# Mutating a minibinder against a NUDIX protein

The target is a NUDIX domain-containing protein from Bacillota.

Target sequence: MICKTYPFGSLKQYKYALVLSEYQGKILLSRHKARSTWETQGGHIEPGEQPLDAAKRELFEESGAVDFTLTPLCDCRAGEEGADGWDNGIAYRAVIRELGPLPESEMAEVRQFDALPENLTYPAIVFSLFQALQKADF

Starting binder: PKKYEKNGVKSEEKSEGIFSVTYKGKEMPFLLKSESKEVIKLPSQVKVDEETINLIKSVIKDFVKLQ

This is the structural model for those sequences.
Amino acid sequence: MICKTYPFGSLKQYKYALVLSEYQGKILLSRHKARSTWETQGGHIEPGEQPLDAAKRELFEESGAVDFTLTPLCDCRAGEEGADGWDNGIAYRAVIRELGPLPESEMAEVRQFDALPENLTYPAIVFSLFQALQKADF
Amino acid sequence: PKKYEKNGVKSEEKSEGIFSVTYKGKEMPFLLKSESKEVIKLPSQVKVDEETINLIKSVIKDFVKLQ
Repeated sequence: MICKTYPFGSLKQYKYALVLSEYQGKILLSRHKARSTWETQGGHIEPGEQPLDAAKRELFEESGAVDFTLTPLCDCRAGEEGADGWDNGIAYRAVIRELGPLPESEMAEVRQFDALPENLTYPAIVFSLFQALQKADF
Repeated sequence: PKKYEKNGVKSEEKSEGIFSVTYKGKEMPFLLKSESKEVIKLPSQVKVDEETINLIKSVIKDFVKLQ
């Protein structure tokens, strides 16, 4: 899988909303019940759903975050090298102030990290979003 | 952060469009959609009937009108 980033809002028609989140100054990642790997919060934008609303919903569903600030981060395209039909994503940065219990979801666990772990579900996506975050802060 | 209470429904907007609602000792999250202004219940372990959901939605809509 490869991931390319673009200016926020520059792509047309998004399939996914993504959230690179932090809590208490640490990266917050979620682990799917069927996996041993970590990922950012996010998922499919539902029919008739605005990307921002999908981002809020997915952040809550996959972490339990209830008090946060979402800000634009970037757009992205991700897919397999040499494949056609890469999917468009729109990504937000979240700074979480209050993290509630993890709701019933596909996620088994949410955890804070001082640095990105080695066992990422989608390394290309997570690294691209993290690079975009560092660029935006400076 | 803002709070509003009506008809036994305590509502607090935790972040833009995300509401933490307490009703009869049960705490539940709701989302106000950014364009349509539709209010929906977010997933939680708390189960409430449709009548209670509609009451909470109406209180959130009143709260939003005051802002």

All structures and outcomes here are computed, with each mutation judged by how its predicted interface scores, and nothing is measured in a lab.

## L42W

Q: The starting binder has no reliable predicted placement on the target, so its contacts are unknown. What happens when its loop residue L42 becomes tryptophan?

A: The candidate is inferior by the score. It also lacks a reliable placement, so no contacts explain the drop. The starting design remains the current lead.

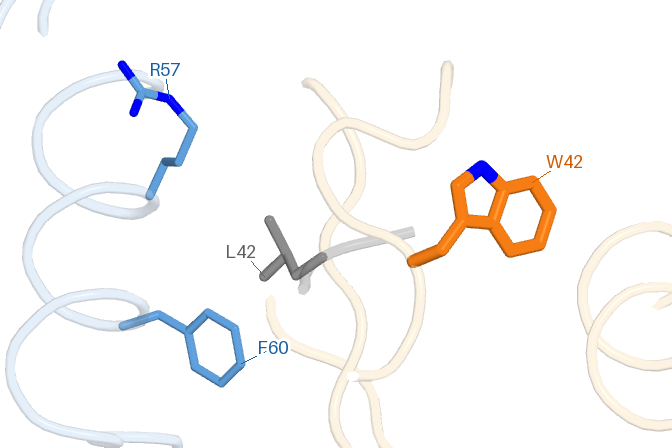
Binder mutation L42W is shown with target R57 and F60, with the old side chain gray, the new one orange and target residues blue. Throughout, dashed lines are the polar contacts of just the one model drawn; only those that persist from model to model count as bonds in the text.

## I40K

Q: Binder I40, in the fifth strand, likewise has no assignable contacts. How does lysine fare there?

A: The calculation favors it, and I40K becomes the current lead. K40 forms a salt bridge with target E46, which may help settle the binder despite the nearby positive charge of target R57.

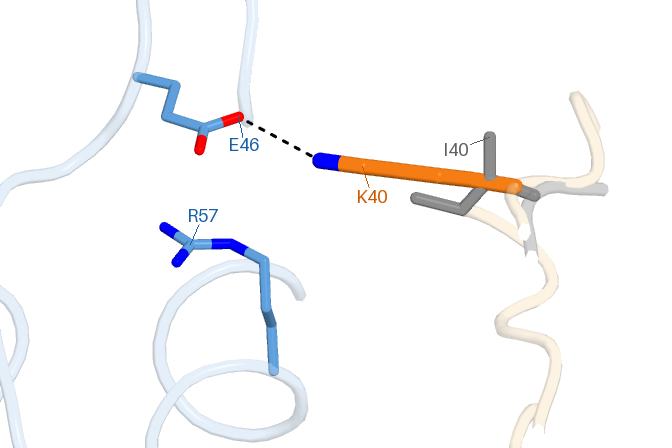
I40K is shown with target E46 and R57.

## E35L

Q: Binder loop residue E35 rests against target Q50. What does leucine do in its place?

A: It is strongly disfavored by the calculation, and the binder's placement becomes uncertain. A polar side chain probably suits the amide of Q50 better than a hydrocarbon does.

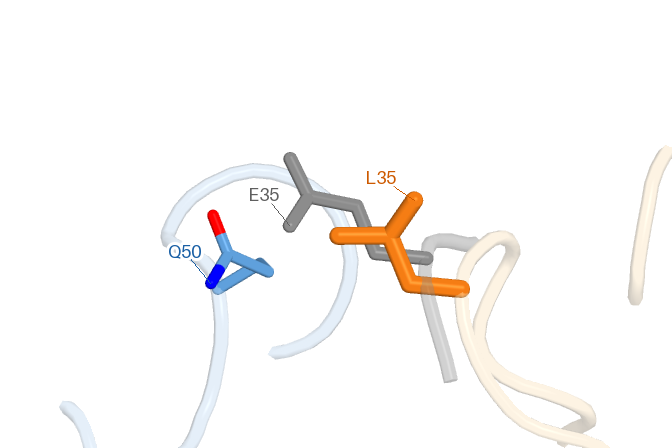
E35L is overlaid on the earlier design's pose, with target Q50.

## K14G

Q: In the binder's second strand, K14 touches target V66 and forms a salt bridge with target E98. What if it becomes glycine?

A: The result is far inferior by the score, with no dependable docking. Glycine removes the charged side chain and may also loosen the strand.

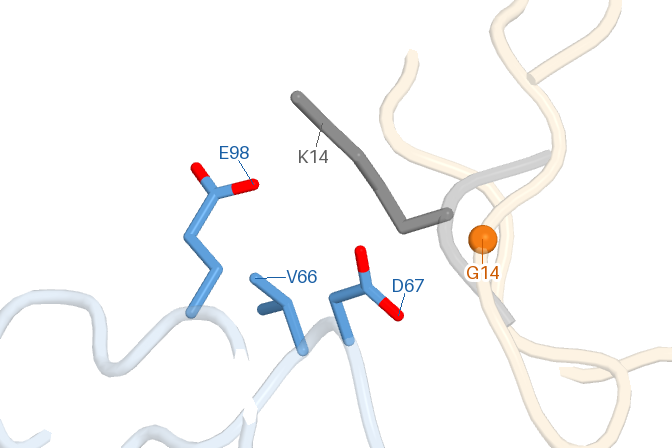
K14G is overlaid on the earlier design's pose, with target V66, D67 and E98.

## L42M

Q: In the current lead, loop residue L42 lies against target R57 and F60. How does methionine compare?

A: The calculation strongly disfavors it and yields no trustworthy complex. Methionine is also hydrophobic, so leucine's branched, less flexible shape may be what matters.

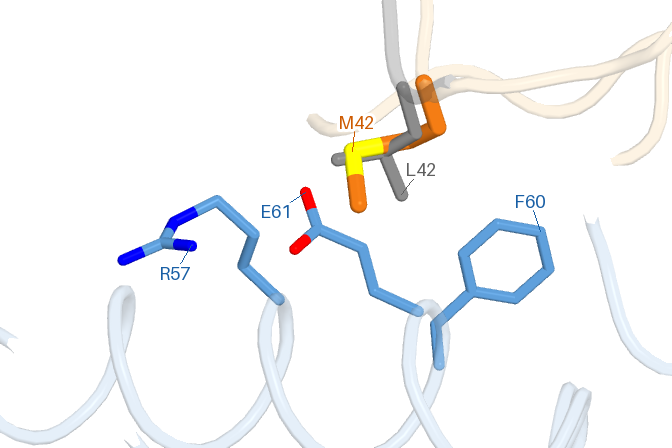
L42M is shown with target R57, F60 and E61.

## P43H

Q: Binder loop residue P43 contacts target E61. What follows from a change to histidine?

A: By the score, this candidate is far inferior, and its position on the target is unresolved. Proline restricts the backbone and may hold the neighboring binder L42 in place.

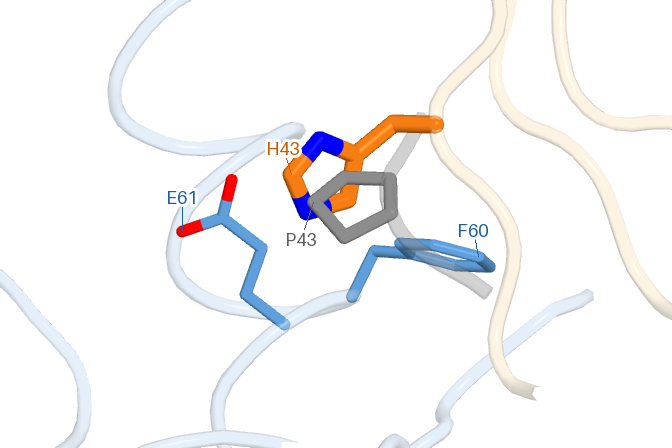
P43H is shown with target F60 and E61.

## L42T

Q: What if binder L42, in the loop against target R57 and F60, becomes threonine?

A: Threonine is heavily disfavored by the calculation, and no reliable arrangement emerges. Being shorter and more polar, it probably covers the F60 ring poorly.

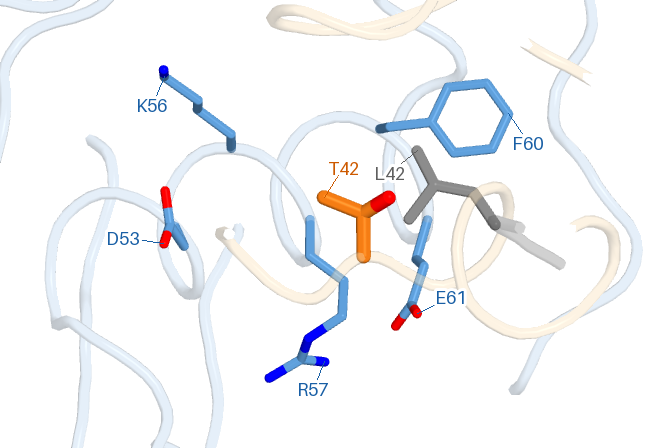
L42T is overlaid on the earlier design's pose, with target D53, K56, R57, F60 and E61.

## K33L

Q: K33, in the binder's fourth strand, only grazes target D53. What is the effect of leucine?

A: It is far superior by the score, and K33L joins I40K in the current lead. L33 sits against D53, suggesting that a close fit is worth more here than a loosely placed opposite charge.

Elsewhere, binder S15 gains a hydrogen bond to the backbone of target F68, and binder K40 adds a salt bridge with target E49. Binder K14 and S15 lose their packing against target V66 and D67, respectively. The gain may partly reflect this wider adjustment.

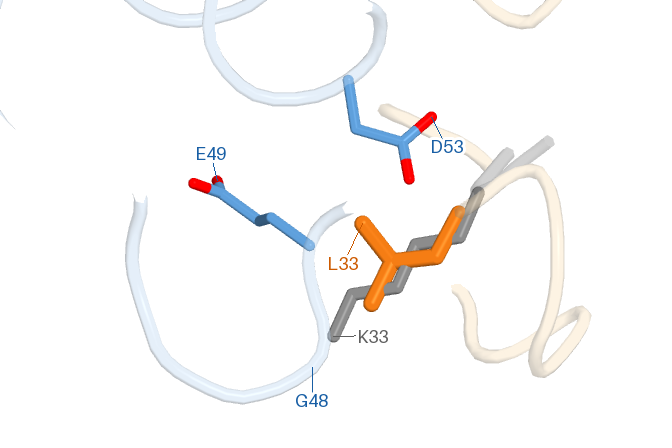
K33L is shown with target G48, E49 and D53.

## K14N

Q: Binder strand residue K14 now touches target D67 and still pairs with target E98. How does asparagine fare?

A: The calculation disfavors it by a wide margin, leaving the docking uncertain. A short, neutral amide cannot form the salt bridge, which likely contributes.

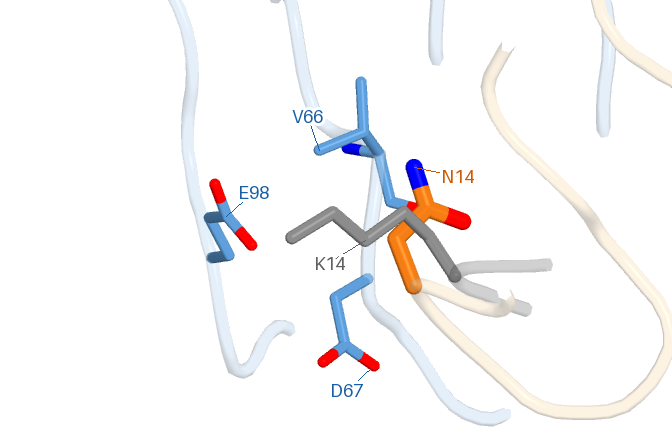
K14N is overlaid on the earlier design's pose, with target V66, D67 and E98.

## E35L with K33L present

Q: Binder loop residue E35 now hydrogen-bonds to target Q50 as well as touching it. What does leucine do in this setting?

A: It is again far inferior by the score, without a credible placement. Its side chain cannot hydrogen-bond, consistent with Q50 preferring a polar partner.

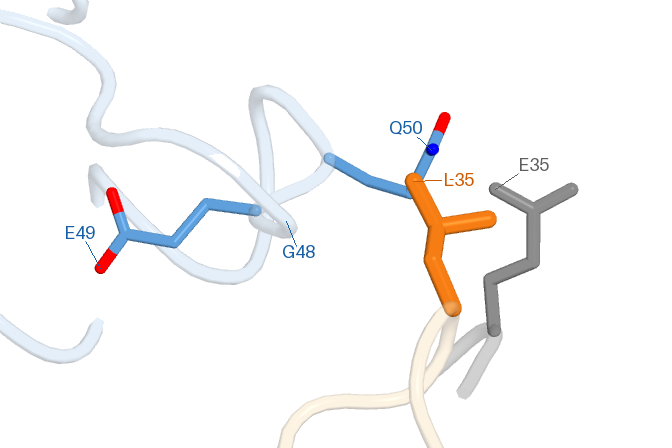
E35L is overlaid on the earlier design's pose, with target G48, E49 and Q50.

## S34K

Q: Binder loop residue S34 hydrogen-bonds to target D53 through both backbone and side chain. What happens with lysine?

A: Lysine is strongly disfavored by the calculation. Only the backbone bond remains, and no salt bridge forms with D53. These contacts alone do not establish the cause.

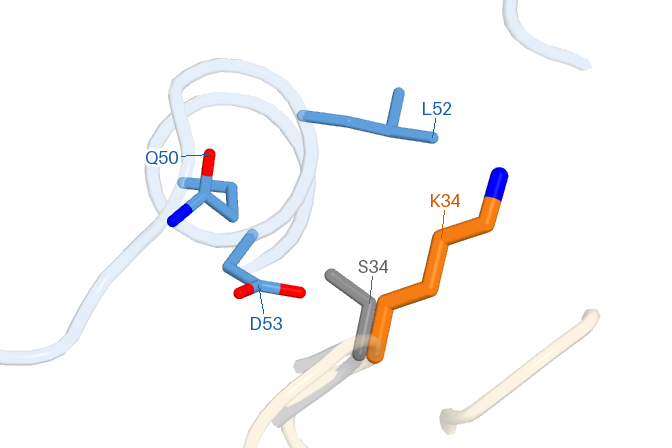
S34K is shown with target Q50, L52 and D53.

## E16Q

Q: Binder loop residue E16 makes a backbone hydrogen bond to target K56. How does glutamine compare?

A: The score rates it far inferior. The bond persists, so the contacts do not explain the result, though losing a longer-range charge attraction to K56 is one possibility.

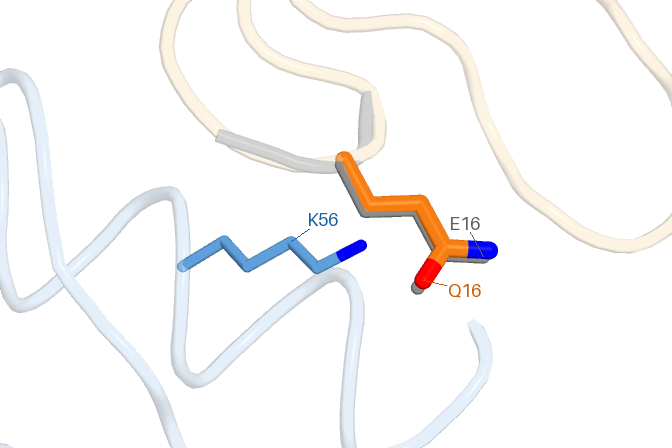
E16Q is shown with target K56.

## L42Y

Q: Binder L42 still meets target R57 and F60 from its loop. What if it becomes tyrosine?

A: The calculation heavily disfavors this candidate and cannot place it reliably. The bulky ring may fit poorly in a space that seems to suit leucine's shape.

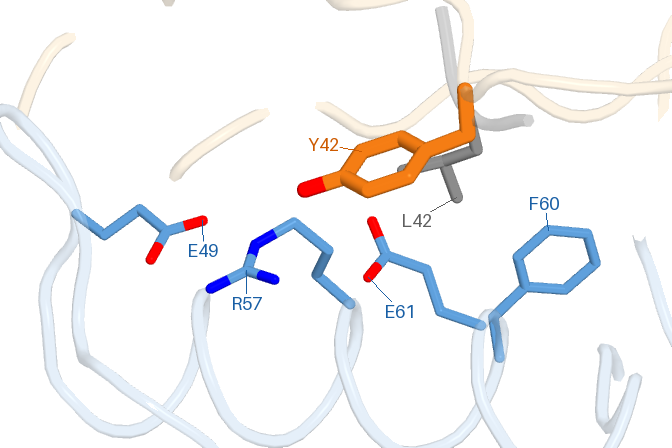
L42Y is overlaid on the earlier design's pose, with target E49, R57, F60 and E61.

## K14Y

Q: What does tyrosine do in place of binder strand residue K14, which contacts target D67 and pairs with target E98?

A: It proves far inferior by the score. Y14 lies against target V66, without the salt bridge. Binder Q45 gains contact with target E104, while binder L31 leaves target K56. As with glycine and asparagine, the missing positive charge is a likely cause.

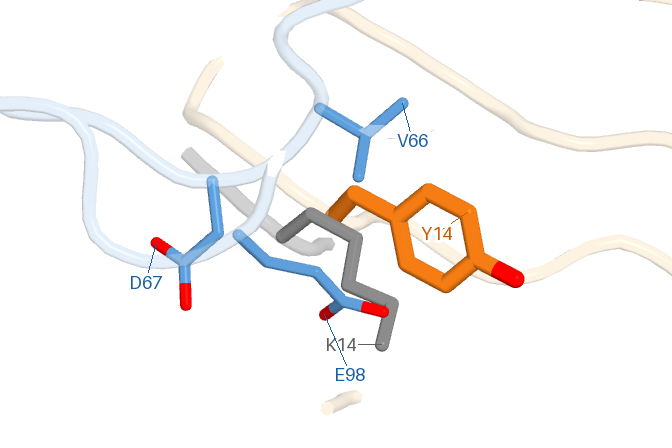
K14Y is shown with target V66, D67 and E98.

## S34H

Q: How does histidine fare at binder S34, the loop residue whose backbone and side chain both bond to target D53?

A: This mutation is strongly disfavored by the calculation. H34 keeps both kinds of hydrogen bond and also touches target Q50, so the contacts leave the drop unexplained.

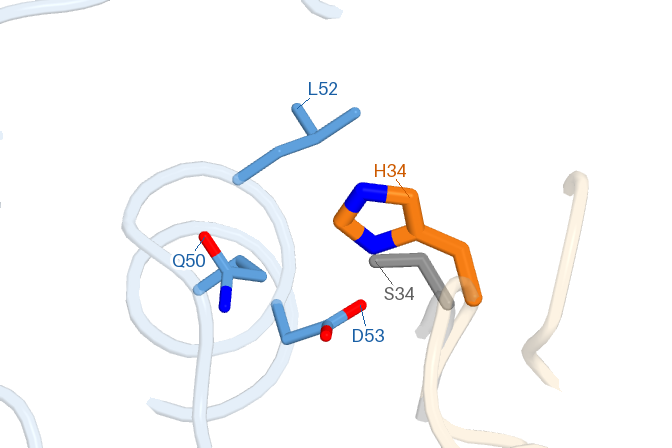
S34H is shown with target Q50, L52 and D53.

## S34Q

Q: What if that same binder serine, hydrogen-bonded to target D53, becomes glutamine?

A: The candidate is about level by the score, and the current lead keeps serine. Q34 retains only the backbone bond, as lysine does, so the side-chain bond appears dispensable.

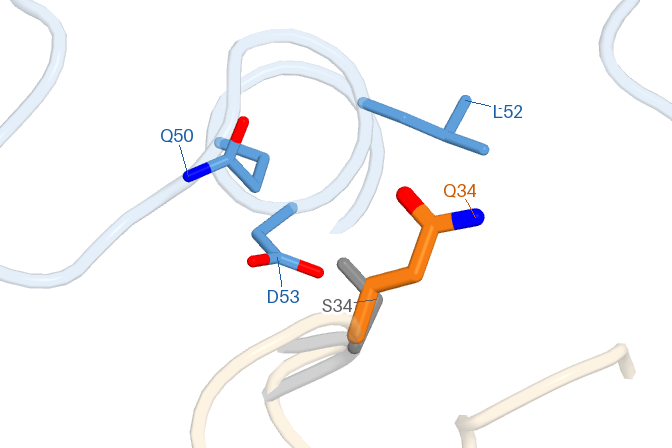
S34Q is shown with target Q50, L52 and D53.

## S15A

Q: In the binder's second strand, S15 hydrogen-bonds to the backbone of target V66 and F68 and rests against F68. What is the effect of alanine?

A: Alanine is far inferior by the score. It still touches F68, but the hydrogen bonds disappear and binder I18 loses its contact with F68. The serine hydroxyl probably anchors the binder to this target strand.

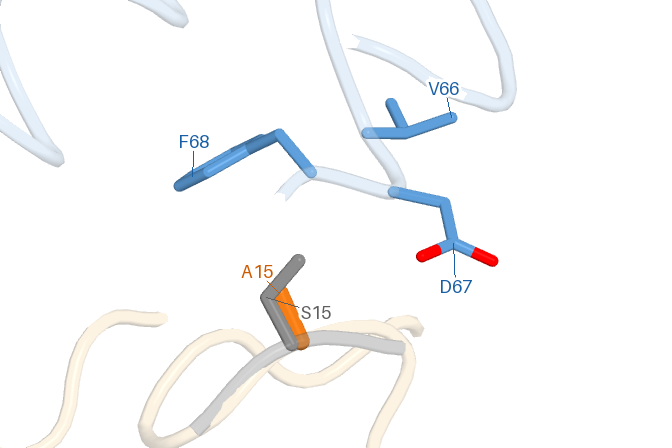
S15A is shown with target V66, D67 and F68.

## I18V

Q: I18, in the binder's third strand, sits against target F68. How does valine compare?

A: The calculation disfavors it by a large margin. V18 only brushes target V66 and F68, and binder K40 loses its salt bridge with target E49. One carbon smaller, valine seems to lack the reach for close packing.

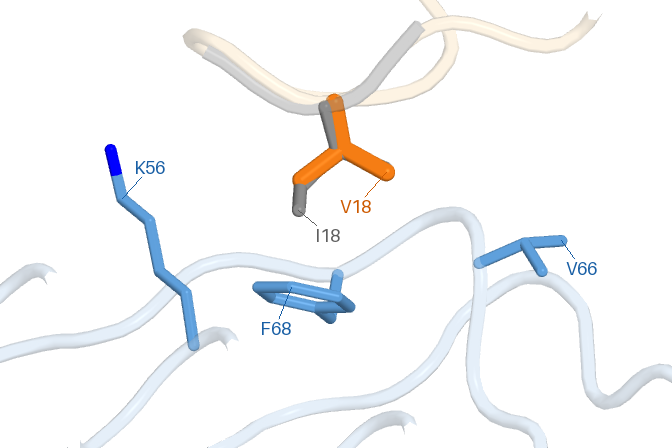
I18V is shown with target K56, V66 and F68.

## P29V

Q: P29, in the binder's fourth strand, contacts target F60. What happens when it becomes valine?

A: The calculation strongly favors it, and P29V enters the current lead. V29 still meets F60, while binder K14, L31 and Q45 gain contacts with target V66, D53 and E104, respectively. Valine suits strands and restores the backbone NH that proline lacks, which may help the sheet fit the target.

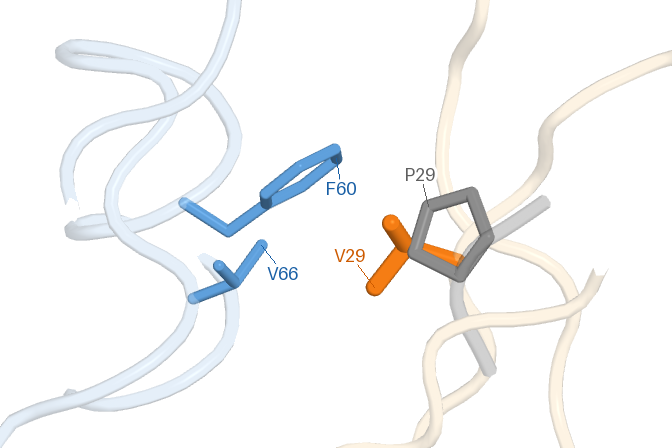
P29V is shown with target F60 and V66.

## I40K, K33L and P29V together

The best design carries these three mutations. It is far superior to the start by the score, and its interface is predicted with confidence.

Final binder: PKKYEKNGVKSEEKSEGIFSVTYKGKEMVFLLLSESKEVKKLPSQVKVDEETINLIKSVIKDFVKLQ

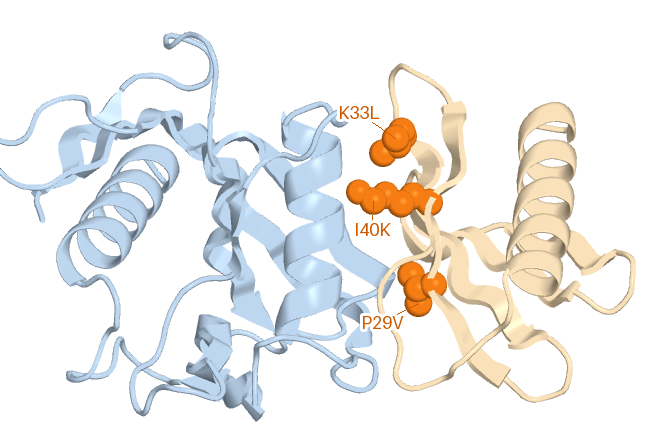
The final complex is shown with the target pale blue, the binder pale orange and the side chains from I40K, K33L and P29V as orange spheres.

## What this target wants from a binder

The predictions favor branched hydrophobic side chains along the target's helix: binder V29 against F60, L42 against R57 and F60, L31 against D53 and K56, and L33 against D53. Even charged target residues offer carbon surfaces for such packing. Binder I18 spans target K56, V66 and F68, while binder P43 and Q45 meet target E61 and E104, respectively.

Around this patch, the predictions favor positive charges at binder K40, for target E46 and E49, and at binder K14, for target E98. They also favor the binder's S15 hydroxyl at the target's strand backbone, its E16 near target K56 and its E35 at target Q50. Binder position 34 accepts serine or glutamine, with its backbone bonded to target D53.

The calculations argue against removing the charge at binder positions 14, 16 or 35, dropping the S15 hydroxyl, shortening I18, replacing P43 with histidine, or putting lysine or histidine at 34. At binder position 42, they favor leucine over every replacement tried, whether larger, smaller or more flexible.